User: The target is a Lactonifactor protein of the glyoxalase/bleomycin resistance protein/dioxygenase superfamily.

Target sequence: MTRELKGGHIGLMTNDMEGTLKWYTETLGFRKTGEFVAPDGAAICFIRNGEITYELIQPPVELPQEACSKVDHYCFESKDIEKDFEECKEKGCRFTTDGIMEAPFWEKGIRFFKIAGASGEELEFCQIL

Starting minibinder, 70 residues: GRPKYNPEYAEAYLAIRAAVMAVQIAVSEGDREELKKAVAELERLLGEKRYDYFDVPREYAEEMKEKYLN

The two are predicted to dock like this:
Amino acid sequence: MTRELKGGHIGLMTNDMEGTLKWYTETLGFRKTGEFVAPDGAAICFIRNGEITYELIQPPVELPQEACSKVDHYCFESKDIEKDFEECKEKGCRFTTDGIMEAPFWEKGIRFFKIAGASGEELEFCQIL
Amino acid sequence: GRPKYNPEYAEAYLAIRAAVMAVQIAVSEGDREELKKAVAELERLLGEKRYDYFDVPREYAEEMKEKYLN
Repeated sequence: MTRELKGGHIGLMTNDMEGTLKWYTETLGFRKTGEFVAPDGAAICFIRNGEITYELIQPPVELPQEACSKVDHYCFESKDIEKDFEECKEKGCRFTTDGIMEAPFWEKGIRFFKIAGASGEELEFCQIL
Repeated sequence: GRPKYNPEYAEAYLAIRAAVMAVQIAVSEGDREELKKAVAELERLLGEKRYDYFDVPREYAEEMKEKYLN
């Protein structure tokens, strides 16, 4: 990338949304900036402190604690998602989505794609419309 | 309530998430035939007993049929 990347959010699974919200709020000074229920039934809550945003994800059933103790995914904010997609393609990135996708989140929707990082981690580029 | 950890329920959730994603993709692409198939698969999964905890995906399936398939 020849352009400066901007952090979007860090995805984190939790089996205890209320406790996680309380801990990040009271311990690390985060504040809630949004919430919704995903179509698969997961409760989603966004929290922010300064330039750091977490997407907290509580599935409708409990997961093994291992899934909740690690970063689920990292998302970069994209200002030009077609350009970011083409640059990732030119550099030979391994895409885990089929092209640039759209989803009806937030007011006007989002466009995004995902790639696997060098160690297999899930990385996302997201453009909020 | 939210059920306590059970490997069968965790596996069921992953299946539901994948099926919901297929519906979202079909909606995004405007592919009515793929949407029909994706909704049918989601509904097929939700008809099994182990998916009784998944009310939101049931409502989502009905919404997608009403919006895009009627």

Where is the site?

Model: It spans the target's strands and loops, mainly V37 to A42, Q58 to P64, and D98 to A103 with nearby R111 and F112. All structures and outcomes here are computed, and none is confirmed by experiment.

User: Take residues as the binder's unless marked as the target's. What is the predicted binding consequence of F54->H?

Model: None. Loop residue F54 rests against target P60 and V61, while histidine only grazes them, suggesting that this packing contributes little. The starting design stays.

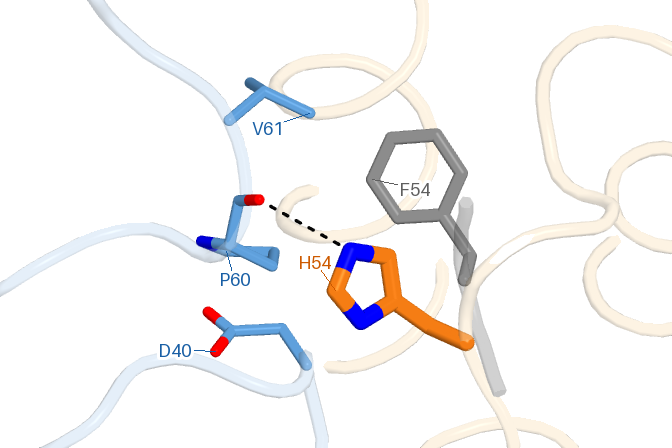
F54->H, with the old side chain gray, the new one orange, and target D40, P60 and V61 blue. These views use one predicted model apiece and draw its polar contacts as dashes; the description keeps to bonds found in a majority of the models.

User: True or false: I16->L is predicted to bind less tightly than the starting design.

Model: True, so I16 stays. It sits in helix 1 and hardly reaches target D40, yet with leucine the binder cannot be placed reliably. That faint contact doesn't explain the loss.

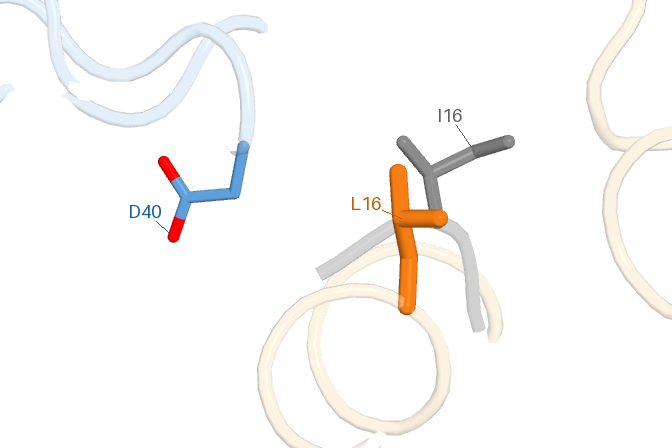
I16->L beside target D40.

User: Any binding penalty from Y13->L/V20->S?

Model: Yes, a predicted penalty, so both are dropped. In helix 1, Y13 hydrogen-bonds to target D40 and lies against target P59, P60 and V61, while V20 covers target P39 and D40. The variant has no dependable pose. Losing the ring, its hydroxyl or valine's nonpolar surface could each be responsible.

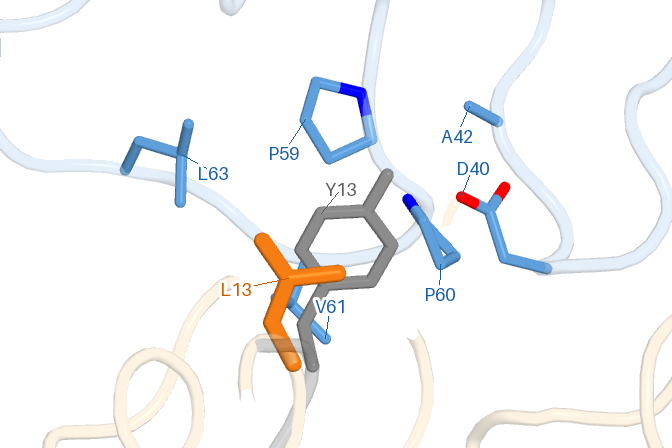
Y13->L, overlaid on the earlier pose, near target D40, P59, P60 and V61.

User: Is V20->I/V56->Q predicted to bind more strongly?

Model: No, it appears to bind more weakly, and neither is kept. V20 meets target P39 and D40, and V56, in helix 3, meets target V37, P39 and G41. The variant's placement is uncertain. Long, polar glutamine may suit that nonpolar patch poorly, but this round cannot separate the mutations.

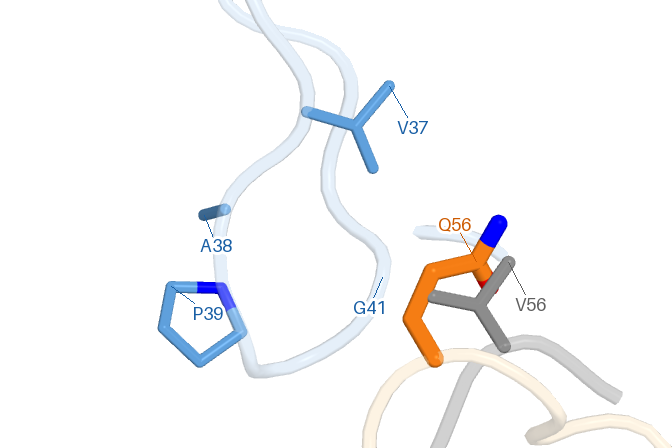
V56->Q near target V37, A38, P39 and G41.

User: Give a verdict on the predicted effect of F54->Y on binding.

Model: None. Tyrosine gives up the packing against target P60 and V61 and finds no lasting replacement. As with histidine, those contacts look dispensable. F54 stays.

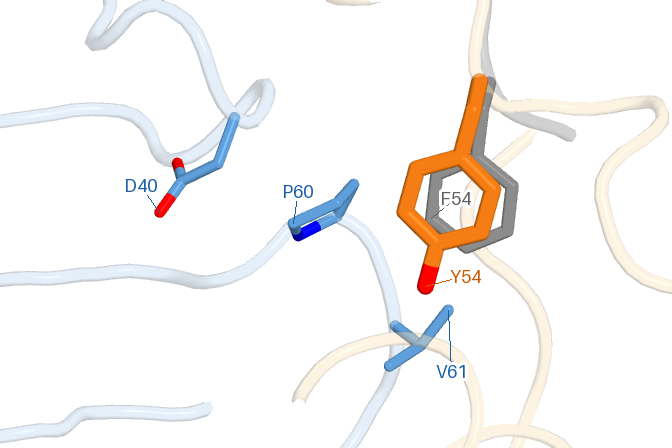
F54->Y with target D40, P60 and V61.

User: True or false: R2->F/V20->R weakens predicted binding.

Model: True, and both are discarded. Loop residue R2 hydrogen-bonds to target N15 and the backbone of target P59 and V61, which phenylalanine's side chain cannot do. Arginine at 20 might also crowd target P39. With no trustworthy pose, neither explanation is established.

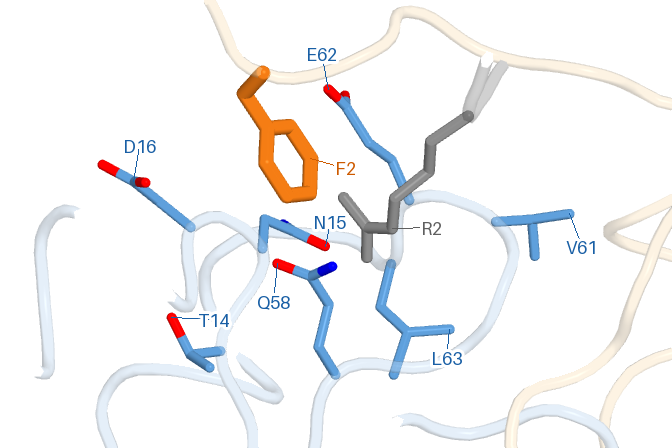
R2->F, overlaid on the earlier pose, near target N15, Q58, V61 and E62.

User: Does P57->L carry a binding penalty?

Model: Yes, one is predicted, so P57 stays. This helix 3 proline sits against target D40, and the leucine variant finds no convincing placement. Proline's compact ring or its restraint on the backbone may matter here.

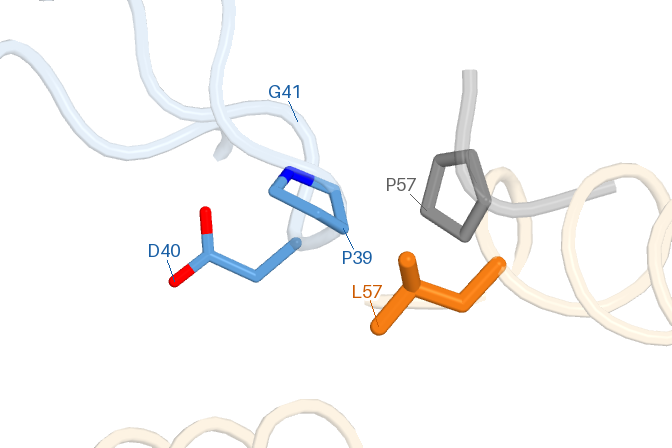
P57->L beside target P39, D40 and G41.

User: Is Y5->F expected to bind more strongly?

Model: No, it appears comparable, and Y5 stays. Either ring lies along target E62, L63 and P64, and this loop position keeps its backbone hydrogen bond to target E62. The hydroxyl seems unnecessary.

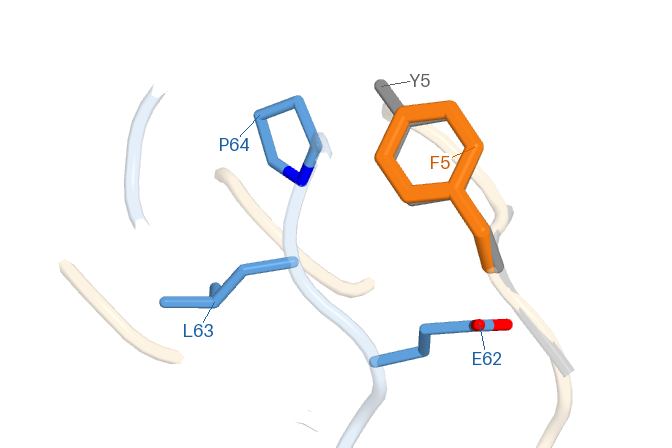
Y5->F alongside target E62, L63 and P64.

User: What does A10->M do to predicted binding?

Model: Improvement. Alanine in helix 1 only brushes target V61, E62 and L63, whereas methionine settles against that leucine, plausibly burying more nonpolar surface. Elsewhere, R2 stops touching target E62, and E29 is no longer near the like charge of target D98. M10 is carried forward.

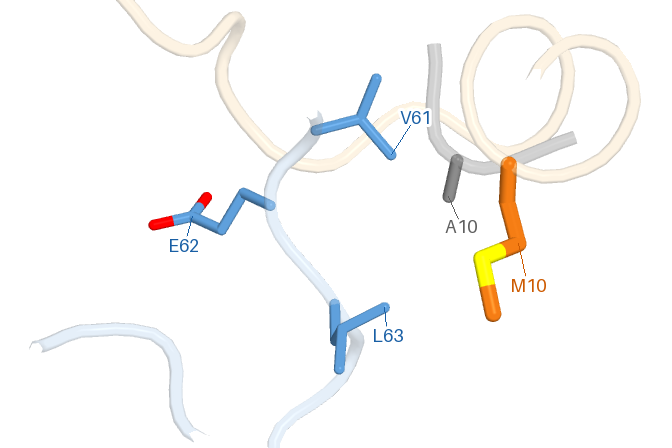
A10->M near target V61, E62 and L63.

User: True or false: Y5->V binds less tightly than the best design so far.

Model: True, far less tightly in the prediction, so Y5 stays. No reliable pose emerges. Short, branched valine probably cannot span target E62, L63 and P64 as a ring does.

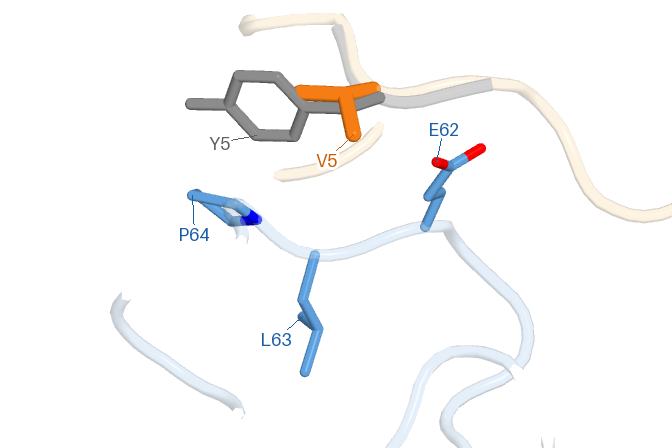
Y5->V with target E62, L63 and P64.

User: Any binding penalty from M21->H?

Model: None; it's a large predicted bonus. Both side chains touch target M101 from helix 1, but Q24 now also meets that methionine and hydrogen-bonds to the backbone of target E102. The gain may therefore be indirect, with histidine letting the helix settle against this strand. H21 joins M10.

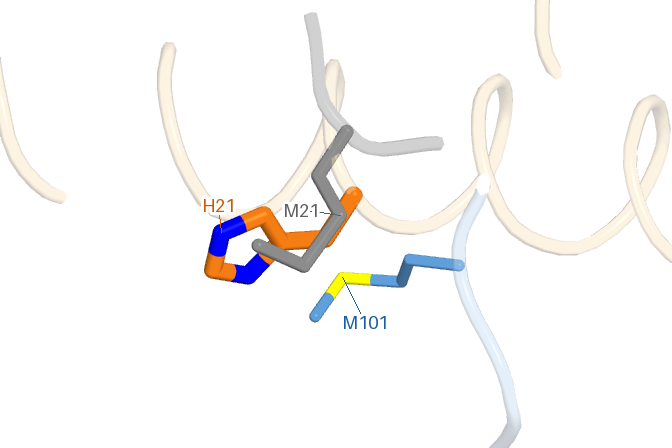
M21->H beside target M101.

User: Is V20->I/F54->Y predicted to bind more strongly?

Model: No, it appears comparable, and neither is kept. Isoleucine preserves valine's contacts with target P39 and D40, while tyrosine again lets go of target P60 and V61. Among other shifts, S28 trades contact with target E102 for a hydrogen bond to target R111. Isoleucine's tolerance here casts suspicion on V56->Q in the earlier pair, though the background differs.

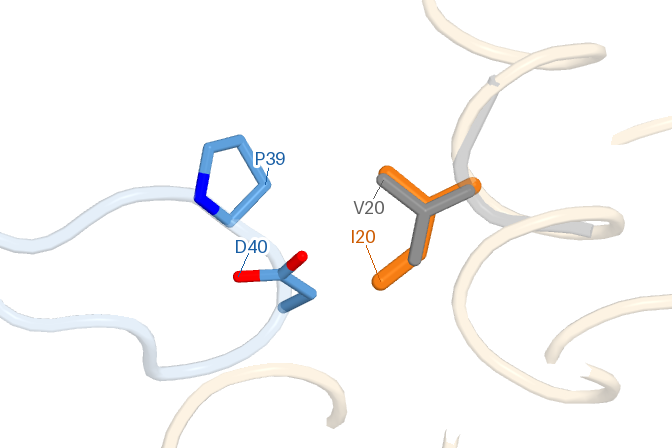
V20->I near target P39 and D40.

User: Describe the predicted binding consequence of Y5->R.

Model: Decline. It is large, and Y5 stays. Arginine could in principle pair with target E62, yet the complex has no settled arrangement. Alongside the phenylalanine and valine results, this suggests that target E62 to P64 favors a flat aromatic face.

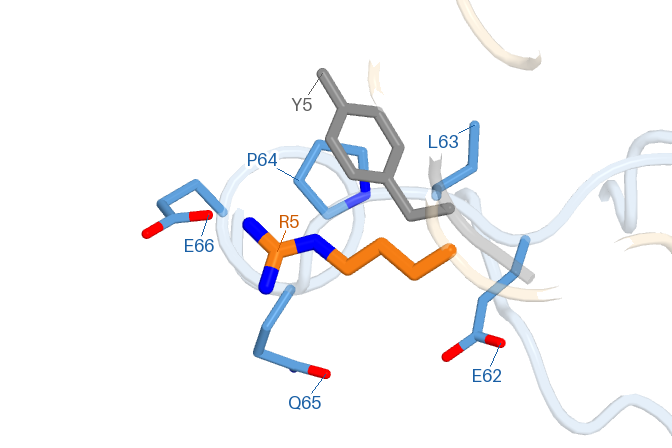
Y5->R alongside target E62 to E66.

User: True or false: P57->E loosens predicted binding.

Model: True, greatly, so P57 stays. Proline's contact with target D40 gives way to an uncertain pose. Glutamate could repel that aspartate, but neutral leucine also does poorly, so losing proline's shape is the likelier shared cause.

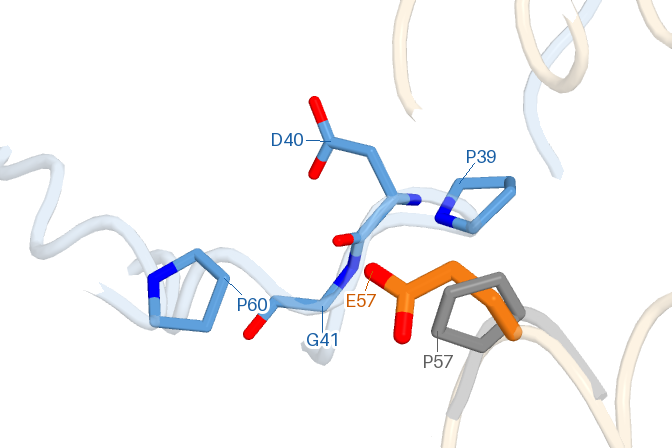
P57->E, overlaid on the earlier pose, near target P39, D40 and G41.

User: Is there a binding penalty from P3->N/M10->E?

Model: None; a bonus is predicted, and both are carried forward. Loop residue P3 touches target V61 and shares a backbone hydrogen bond with target E62, while asparagine merely skims the latter. Glutamate at 10 replaces methionine's packing against target L63 with glancing contacts. These thinner contacts don't explain the gain, and neither mutation can be credited alone.

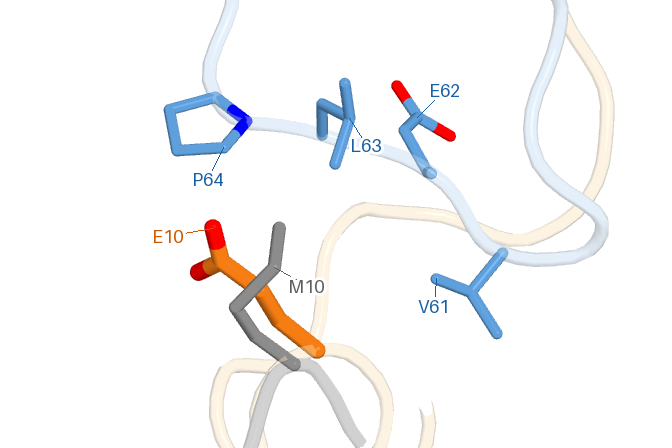
M10->E with target V61, E62, L63 and P64.

User: Is N3->P/H21->K predicted to bind more strongly?

Model: No, it appears to bind far more weakly, so both are dropped. Proline regains its contacts with target V61 and E62, R2 regains target N15, and lysine, like histidine, touches target M101. However, Q24 loses its hold on target M101 and E102. That loss may outweigh the gains, though neither mutation is isolated.

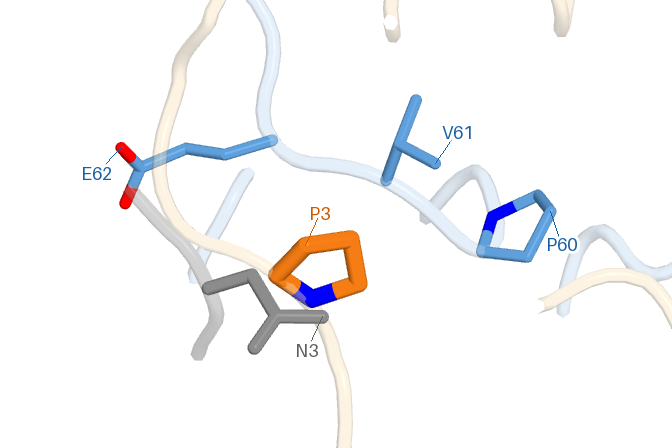
N3->P near target P60, V61 and E62.

User: A verdict on the predicted effect of E10->K/Y13->H?

Model: Decline. It is steep, and neither is kept. Lysine reverses the charge at a position scarcely touching the target, while the shorter histidine may fail to bridge target D40 and P59 to V61 as tyrosine does. Without a credible pose, the cause remains open.

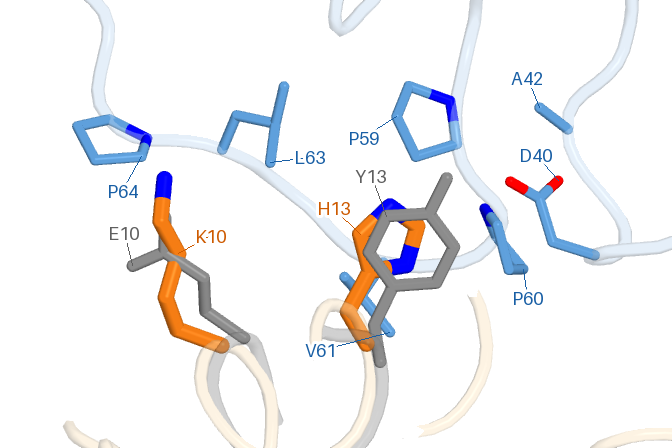
E10->K/Y13->H, overlaid on the earlier pose, near target D40, P60, V61 and L63.

User: True or false: Y13->F/E29->V binds less tightly than the best design so far.

Model: True, much less tightly by prediction, and both are discarded. Phenylalanine keeps the ring's packing but lacks the hydrogen bond to target D40. Position 29, in helix 1, has no stable target contact before or after, and Q24 again loses target M101 and E102. The missing hydroxyl is a plausible cause, but E29->V may contribute.

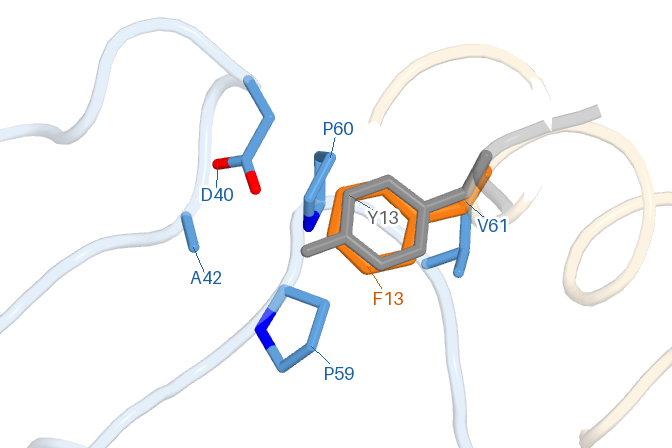
Y13->F with target D40, P59, P60 and V61.

User: Which design is best overall, and what does this target want?

Model: The best carries P3->N/A10->E/M21->H and is predicted to bind far better than the start, with a confidently modelled interface.

Final sequence: GRNKYNPEYEEAYLAIRAAVHAVQIAVSEGDREELKKAVAELERLLGEKRYDYFDVPREYAEEMKEKYLN

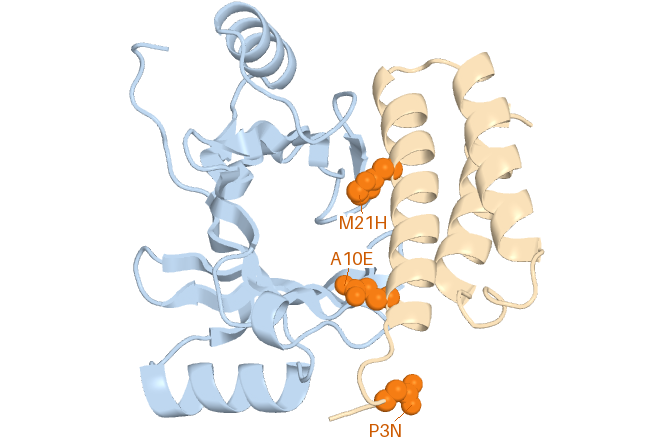
The final complex, with the target pale blue, the binder pale orange, and side chains that differ from the start as orange spheres.

The predictions favor an aromatic ring at binder position 5 along target E62 to P64, proline at 57 against target D40, and histidine at 21 beside target M101, with Q24 bonding to the backbone of target E102. Paired mutations suggest, less firmly, tyrosine at 13 to link target D40 with P59 to V61, valine or isoleucine at 20, and valine at 56. N3 and E10 are favored as a pair, while position 54 tolerates histidine or tyrosine.

They disfavor valine or arginine at 5, leucine at 16, leucine or glutamate at 57, and combinations that cost Q24 its contacts, even when others are gained elsewhere.